The target is a CBS domain-containing protein from Actinomycetota, and the binder is a nanobody.

Target sequence: MPLVSDVMTRSLLTISAEAKLGEAAQRMEERGVGAVVVLEGERVAAILTERDVLKAVAAGQDGSALITDWMTRHPDTIEPTDTTDHAAALMIHGGFRHLPVVEEGRVVGILSIRDLMRVALEDRAPRGV

Starting nanobody: QVQLQESGGGLVQPGGSLRLSCAASGFTVRTSFMSWVRQAPGEGREWVSSILGDDGKTYYADSVKGRFTIARDNVKNTLYLLMDSLKSDDTAVYYCARLEFPSFDTSWGQGTQVTVSS

Folding the sequences together gives this model.
């Protein structure tokens, strides 16, 4: 199995804990990503996903809502040296679609279920070789 | 026994549309992680789209987003790929796949050819 470091996205979107929901949603849309990571210093404090934005809107919130009311604090994380099947197990059983990748207390990337699907289904040889 | 059979490919002009079908047996499409993957001549396999079995969330490669739609029919136990605004770069053999997590075990169909040419 590939390692998390082989698959993860190193250029991740981060945002301040003081940000509003509208800013977070706009940045996710502009970058084409489904999650932003909230940092305290260099440490992962939370994750906010497009699903969280949907939950907020369904609850009657608008773009002025604070992300701290909707983000997931203390998300599960994974290390670059972990295997992709371990990451998949965490995502599927935990109901998460994104995992921050942390090395020595510092966020170094993000892994998504989309990344895992791409790795699992793409290969270097044609079918039937 | 798990079986997947694709159909609906063919020759189409640029800008045209096709609907691919994948008839499944030996398992239930609704509760499975189902995908479309394509392979152009001389290239590796490229992931196109997936639909999750439990909540039906759909995912698309950037190259097809906004043009292709993955769907399923639980009564017919069939997966679909609706392809609009086809381009020459979409020319490939299209495969239906079932992916299991966390094992990454996959089951593949035999493929259906899509050719986009003027």
């Amino acid at each position: 199995m590939p390692l998390v470091s082989d698959v993860m996205t190193r250029s991740l979107l981060t945002i301040s804990a003081e940000a509003k929901l509208g800013e977070a949603a706009q940045r996710m849309e502009e970058r084409g990503v489904g999650a932003v990571v909230v940092l305290e210093g260099e440490r992962v404090a939370a994750i906010l996903t497009e699903r969280d934005v949907l939950k907020a809107v369904a609850a009657g919130q608008d773009g002025s809502a604070l992300i701290t009311d909707w983000m997931t604090r203390h998300p599960d994380t994974i290390e670059p040296t972990d295997t992709t099947d371990h990451a998949a197990a965490l995502m599927i059983h935990g109901g998460f679609r994104h995992l921050p990748v942390v090395e020595e207390g510092r966020v170094v990337g993000i892994l998504s279920i989309r990344d895992l699907m791409r790795v699992a289904l793409e290969d270097r040889a044609p079918r039937g070789v | 026994q798990v079986q997947l059979q694709e159909s609906g490919g063919g020759l189409v002009q640029p800008g045209g549309s096709l609907r691919l079908s994948c008839a499944a047996s030996g398992f239930t499409v609704r509760t499975s992680f189902m995908s479309w993957v394509r392979q152009a001549p001389g290239e590796g396999r490229e992931w196109v789209s997936s639909i999750l079995g439990d909540d039906g969330k759909t995912y698309y490669a950037d190259s097809v987003k906004g043009r292709f739609t993955i769907a399923r029919d639980n009564v017919k136990n069939t997966l679909y790929l609706l392809m609009d605004s086809l381009k020459s770069d979409d020319t490939a053999v299209y495969y239906c796949a079932r992916l299991e997590f966390p094992s990454f075990d996959t089951s593949w169909g035999q493929g259906t050819q899509v050719t986009v040419s003027s």

The site is largely helical. It combines the target's nonpolar A88, I92, I113, M117 and L121 with charged residues such as R51, R97 and R114. Numbering runs sequentially along each chain and follows no antibody scheme. All structures and outcomes here are computed predictions, untested by experiment. Each variant is made from, and compared with, the best design so far, called the template.

## Variant 1: position 102

What does P to M at position 102, in the binder's CDR3, do?

Result: Predicted affinity falls. Proline rests against target A89, whereas the methionine variant cannot be placed reliably. The rigid ring may help shape the loop.

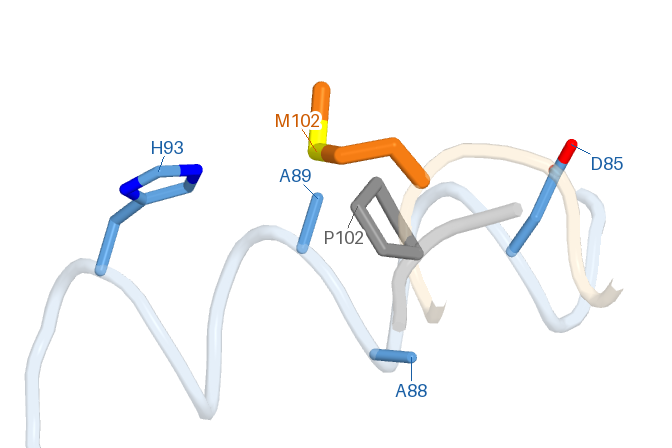
P to M at position 102 near target A88 and A89, with the old side chain gray, the new one orange and target residues blue. Throughout, dashed lines are the polar contacts of just the one model drawn; the text follows the consensus of the predictions, so the two can differ.

## Variant 2: position 57

How does K to D at position 57, in CDR2, fare?

Result: It is predicted to bind better and becomes the template. Lysine pairs with target E50 but also lies against the positive R97. Aspartate instead forms salt bridges with target R51 and R97, suggesting that negative charge suits this spot.

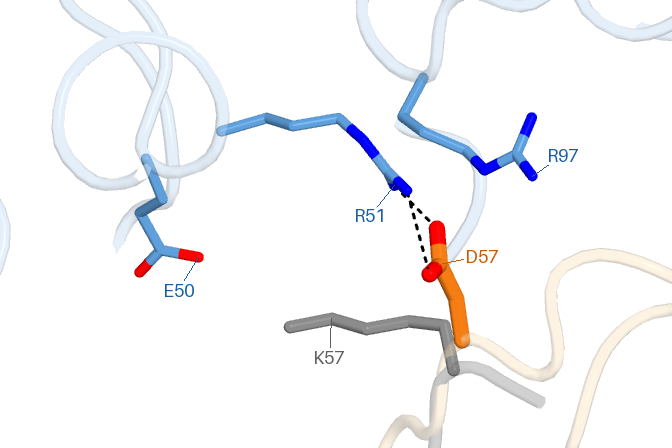
K to D at position 57, with target E50, R51 and R97.

## Variant 3: position 52

Does L to M at position 52, in CDR2, matter?

Result: Predicted affinity is about the same, so leucine stays. Both nonpolar side chains contact target I113 and M117. Elsewhere, binder R45 gains a backbone hydrogen bond with target D123, while binder D57 loses its bridge to R51.

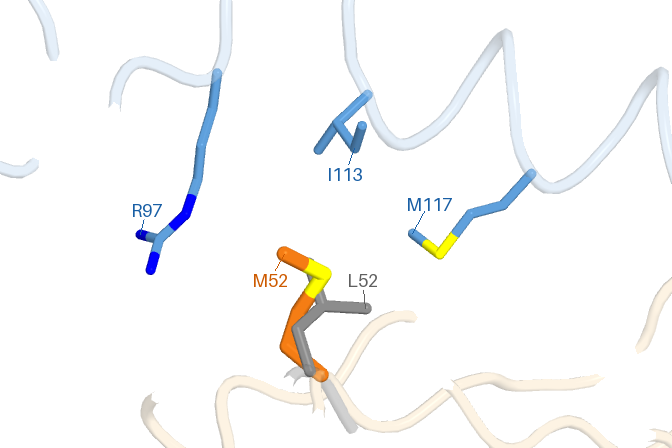
L to M at position 52, with target I113 and M117.

## Variant 4: positions 97 and 102

What follows from A to R at position 97 and P to A at position 102, both in CDR3?

Result: The pair is expected to hurt greatly. Binder A97 grazes target L121 and P102 meets target A89, but the variant has no dependable pose. Either arginine's bulk and charge or the loss of proline could be responsible.

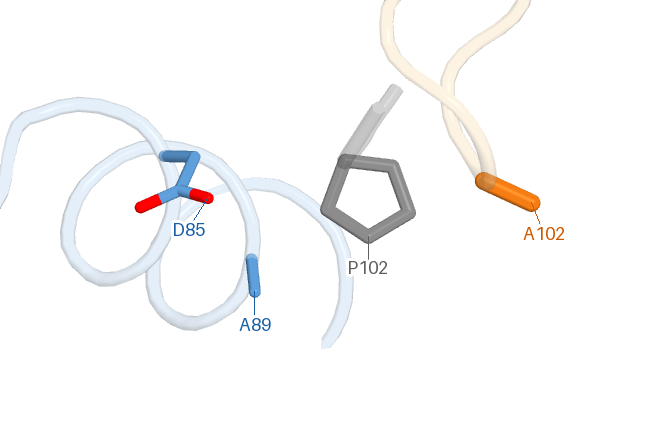
P to A at position 102, overlaid on the template's pose, with target D85 and A89.

## Variant 5: positions 104 and 105

What about F to W at position 104 with D to N at position 105, also in CDR3?

Result: The score is essentially level, and the template stands. Tryptophan hydrogen-bonds to target D85 and reaches L116, but gives up M1 and T84. Asparagine loses a faint contact with target R127. Other CDR3 contacts with target M117 and A89 also go, so gains and losses may cancel.

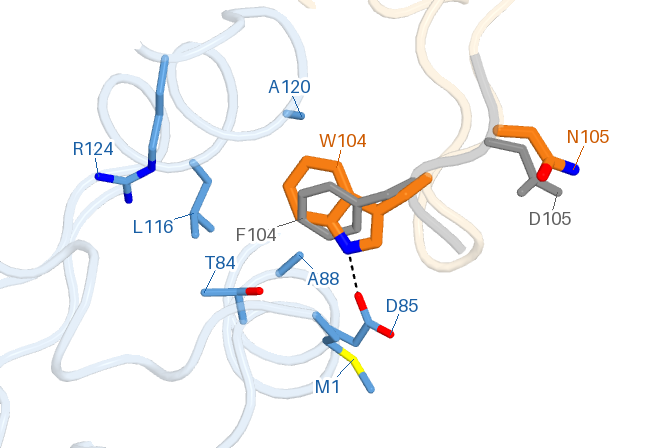
F to W at position 104 and D to N at position 105, with target D85, A88 and L116.

## Variant 6: position 99

How does CDR3 respond to L to F at position 99?

Result: Predicted affinity falls sharply. Leucine fits against target M117 and A120, while phenylalanine leaves the binding arrangement uncertain. Its ring may be too large for the space.

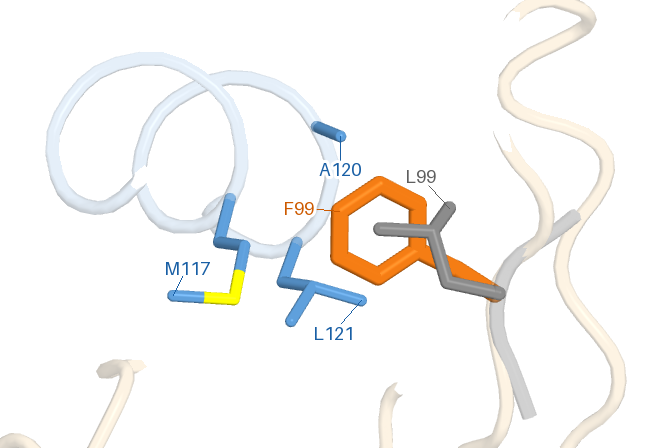
L to F at position 99, with target M117, A120 and L121.

## Variant 7: position 59

What is the effect of Y to R at position 59, in CDR2?

Result: The variant is predicted to bind far worse. Tyrosine hydrogen-bonds to target R97 and leans on I113. With arginine no trustworthy pose emerges, perhaps because the target's nearby arginines repel it.

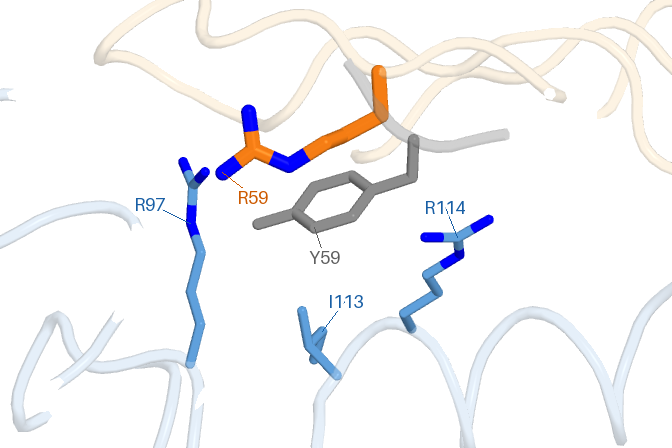
Y to R at position 59, with target R97, I113 and R114.

## Variant 8: positions 57 and 105

How do D to I at position 57 and D to K at position 105 fare together?

Result: They are expected to reduce affinity greatly. In the template, D57 bridges to target R51 and R97, and D105 brushes target R127. The variant cannot be positioned with confidence. Removing acids near arginines is a plausible cause, though neither replacement is tested alone.

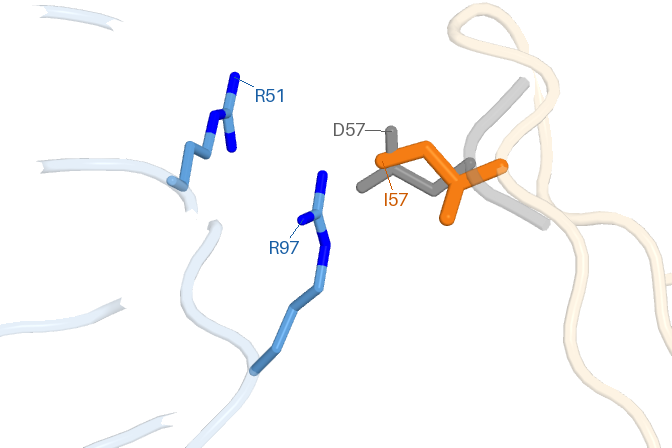
D to I at position 57, with target R51 and R97.

## Variant 9: positions 58 and 104

What happens with T to I at position 58, in CDR2, and F to L at position 104?

Result: Predicted affinity rises, and both replacements enter the template. Neither residue at 58 holds a steady target contact. Leucine keeps target T84 and A88 but leaves M1, D85 and A120. Meanwhile binder Y59 gains target R114, and P102 gains target A88. The binder may settle more snugly, but the credit cannot be divided.

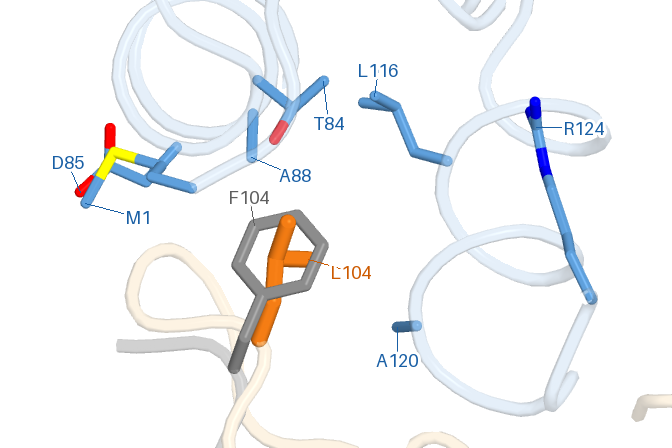
F to L at position 104, with target T84, D85 and A88.

## Variant 10: positions 33 and 105

What of F to N at position 33, in CDR1, with D to V at position 105?

Result: This variant is far inferior by the score. Asparagine loses phenylalanine's contact with target I92, while valine reaches target A120 and L121, which aspartate does not. The pose shifts, and binder D55 parts from target R97. Losing the aromatic ring may outweigh the new contacts, although either replacement could be the cause.

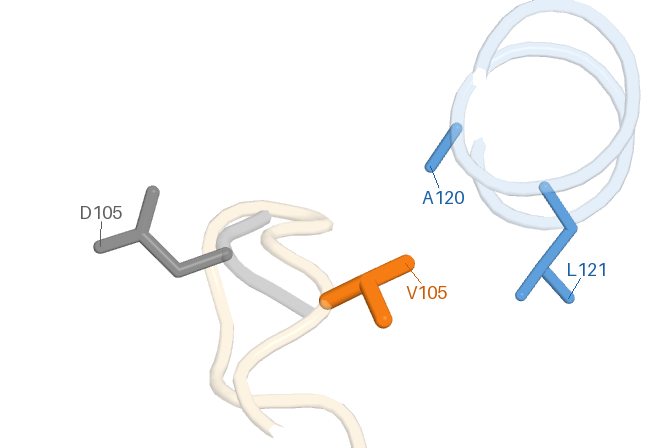
D to V at position 105, with target A120 and L121.

## Variant 11: position 35

What does S to I at position 35, in CDR1, bring?

Result: It is expected to hurt badly. Serine lightly touches target L121, whereas isoleucine skims target L54 in a different pose. The original arrangement probably lacks room for a branched side chain.

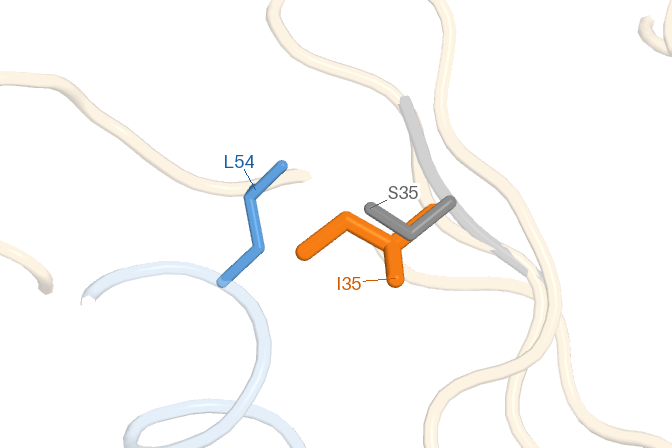
S to I at position 35, with the old binder overlaid on the new pose and target L54 drawn.

## Variant 12: positions 28 and 106

Do T to S at position 28, in CDR1, and T to V at position 106, in CDR3, make a difference?

Result: Predicted binding hardly changes, and neither is kept. Position 28 has no lasting target contact either way. Threonine 106 grazes target A120 and L121, and valine sits more firmly on L121 without evident benefit.

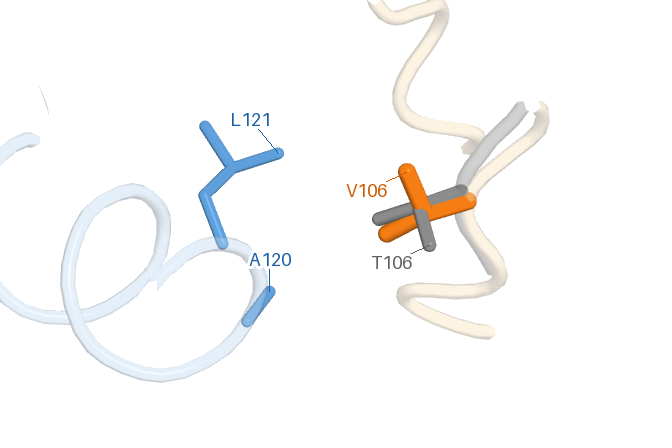
T to V at position 106, with target A120 and L121.

## Variant 13: position 55

How does D to W at position 55, in CDR2, turn out?

Result: It is expected to enhance affinity and joins the template. Aspartate forms a salt bridge with target R97, whereas tryptophan spreads across M91, I92, G95, R97 and I113. Binder R45 and W108 also gain contact with target A125. Covering a broad, largely nonpolar patch seems to repay the lost charge pair.

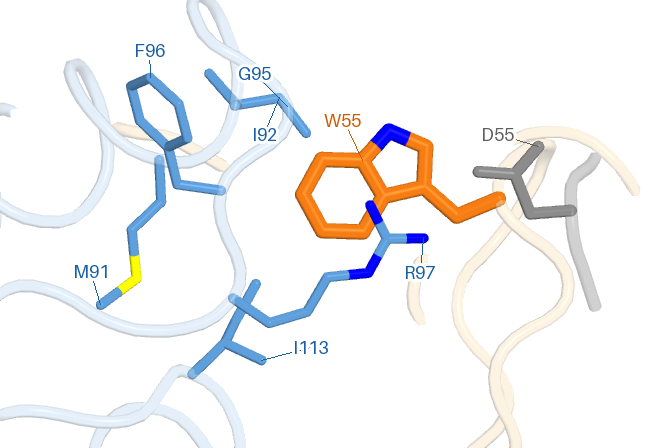
D to W at position 55, with target M91, I92, G95, R97 and I113.

## Variant 14: position 102

What comes of P to H at position 102?

Result: Predicted affinity falls steeply. Proline lies against target A88 and A89, while histidine finds no steady partner. The neighboring binder F101 also loses target A88, I113 and M117, which fits the idea that proline holds the loop in shape.

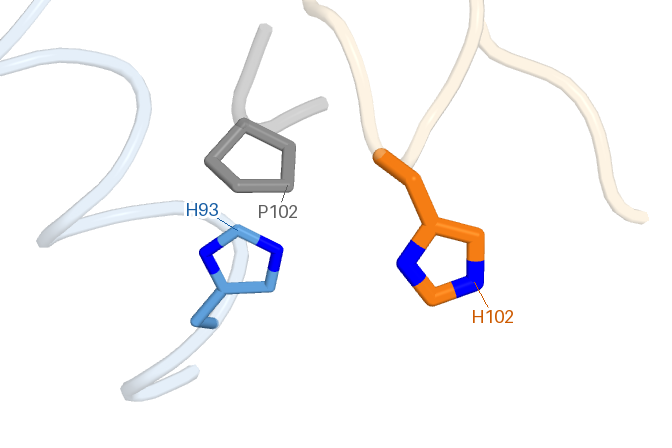
P to H at position 102, with the old binder overlaid on the new pose and target H93 drawn.

## Variant 15: positions 103 and 104

How do S to N at position 103 and L to H at position 104 affect the design?

Result: It is predicted to bind worse. Asparagine keeps serine's light touch on target D85 but not M1. Histidine trades leucine's contacts with target T84 and A88 for A120 and a hydrogen bond to D85. Binder F101 loses target I113, and P102 loses target A88, so poorer loop packing may explain the pair's outcome.

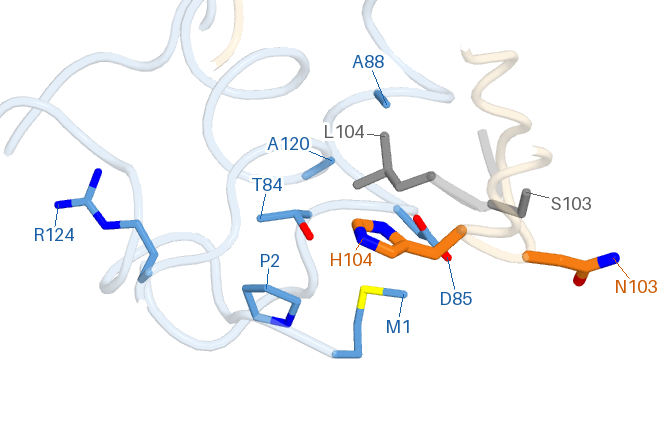
S to N at position 103 and L to H at position 104, with target T84, D85, A88 and A120.

## What the target wants

The best design is variant 13, far superior to the start by the score. It carries D to W at position 55, K to D at position 57, T to I at position 58 and F to L at position 104.

Final nanobody: QVQLQESGGGLVQPGGSLRLSCAASGFTVRTSFMSWVRQAPGEGREWVSSILGDWGDIYYADSVKGRFTIARDNVKNTLYLLMDSLKSDDTAVYYCARLEFPSLDTSWGQGTQVTVSS

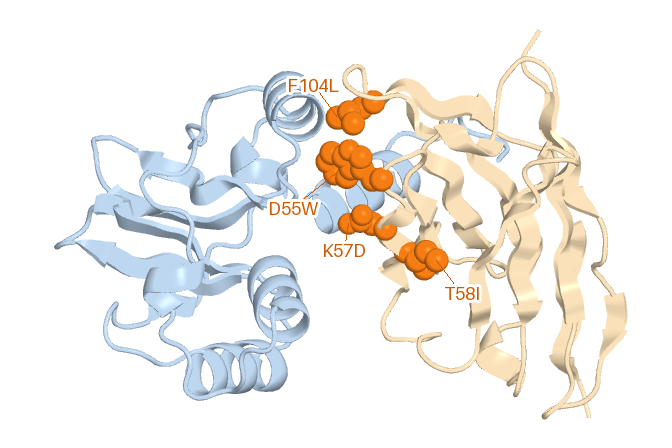
The final complex, with the target pale blue, the binder pale orange and side chains that differ from the start as orange spheres.

In the binder's CDR2, the predictions favor a large aromatic at 55, an acid at 57 facing target R97, tyrosine at 59, and leucine or methionine at 52. Binder F33, L99, F101 and P102 cover the nonpolar surface around target A88, I92 and M117. Leucine at 104 is favored alongside isoleucine at 58, though only as a pair. The framework, never varied here, sets V37 and W108 on target L121, W47 on target R114 and R118, and D62 in a salt bridge with R114.

The predictions argue against positive charge at binder positions 57 and 59, extra bulk at 35 and 99, and replacing the proline at 102.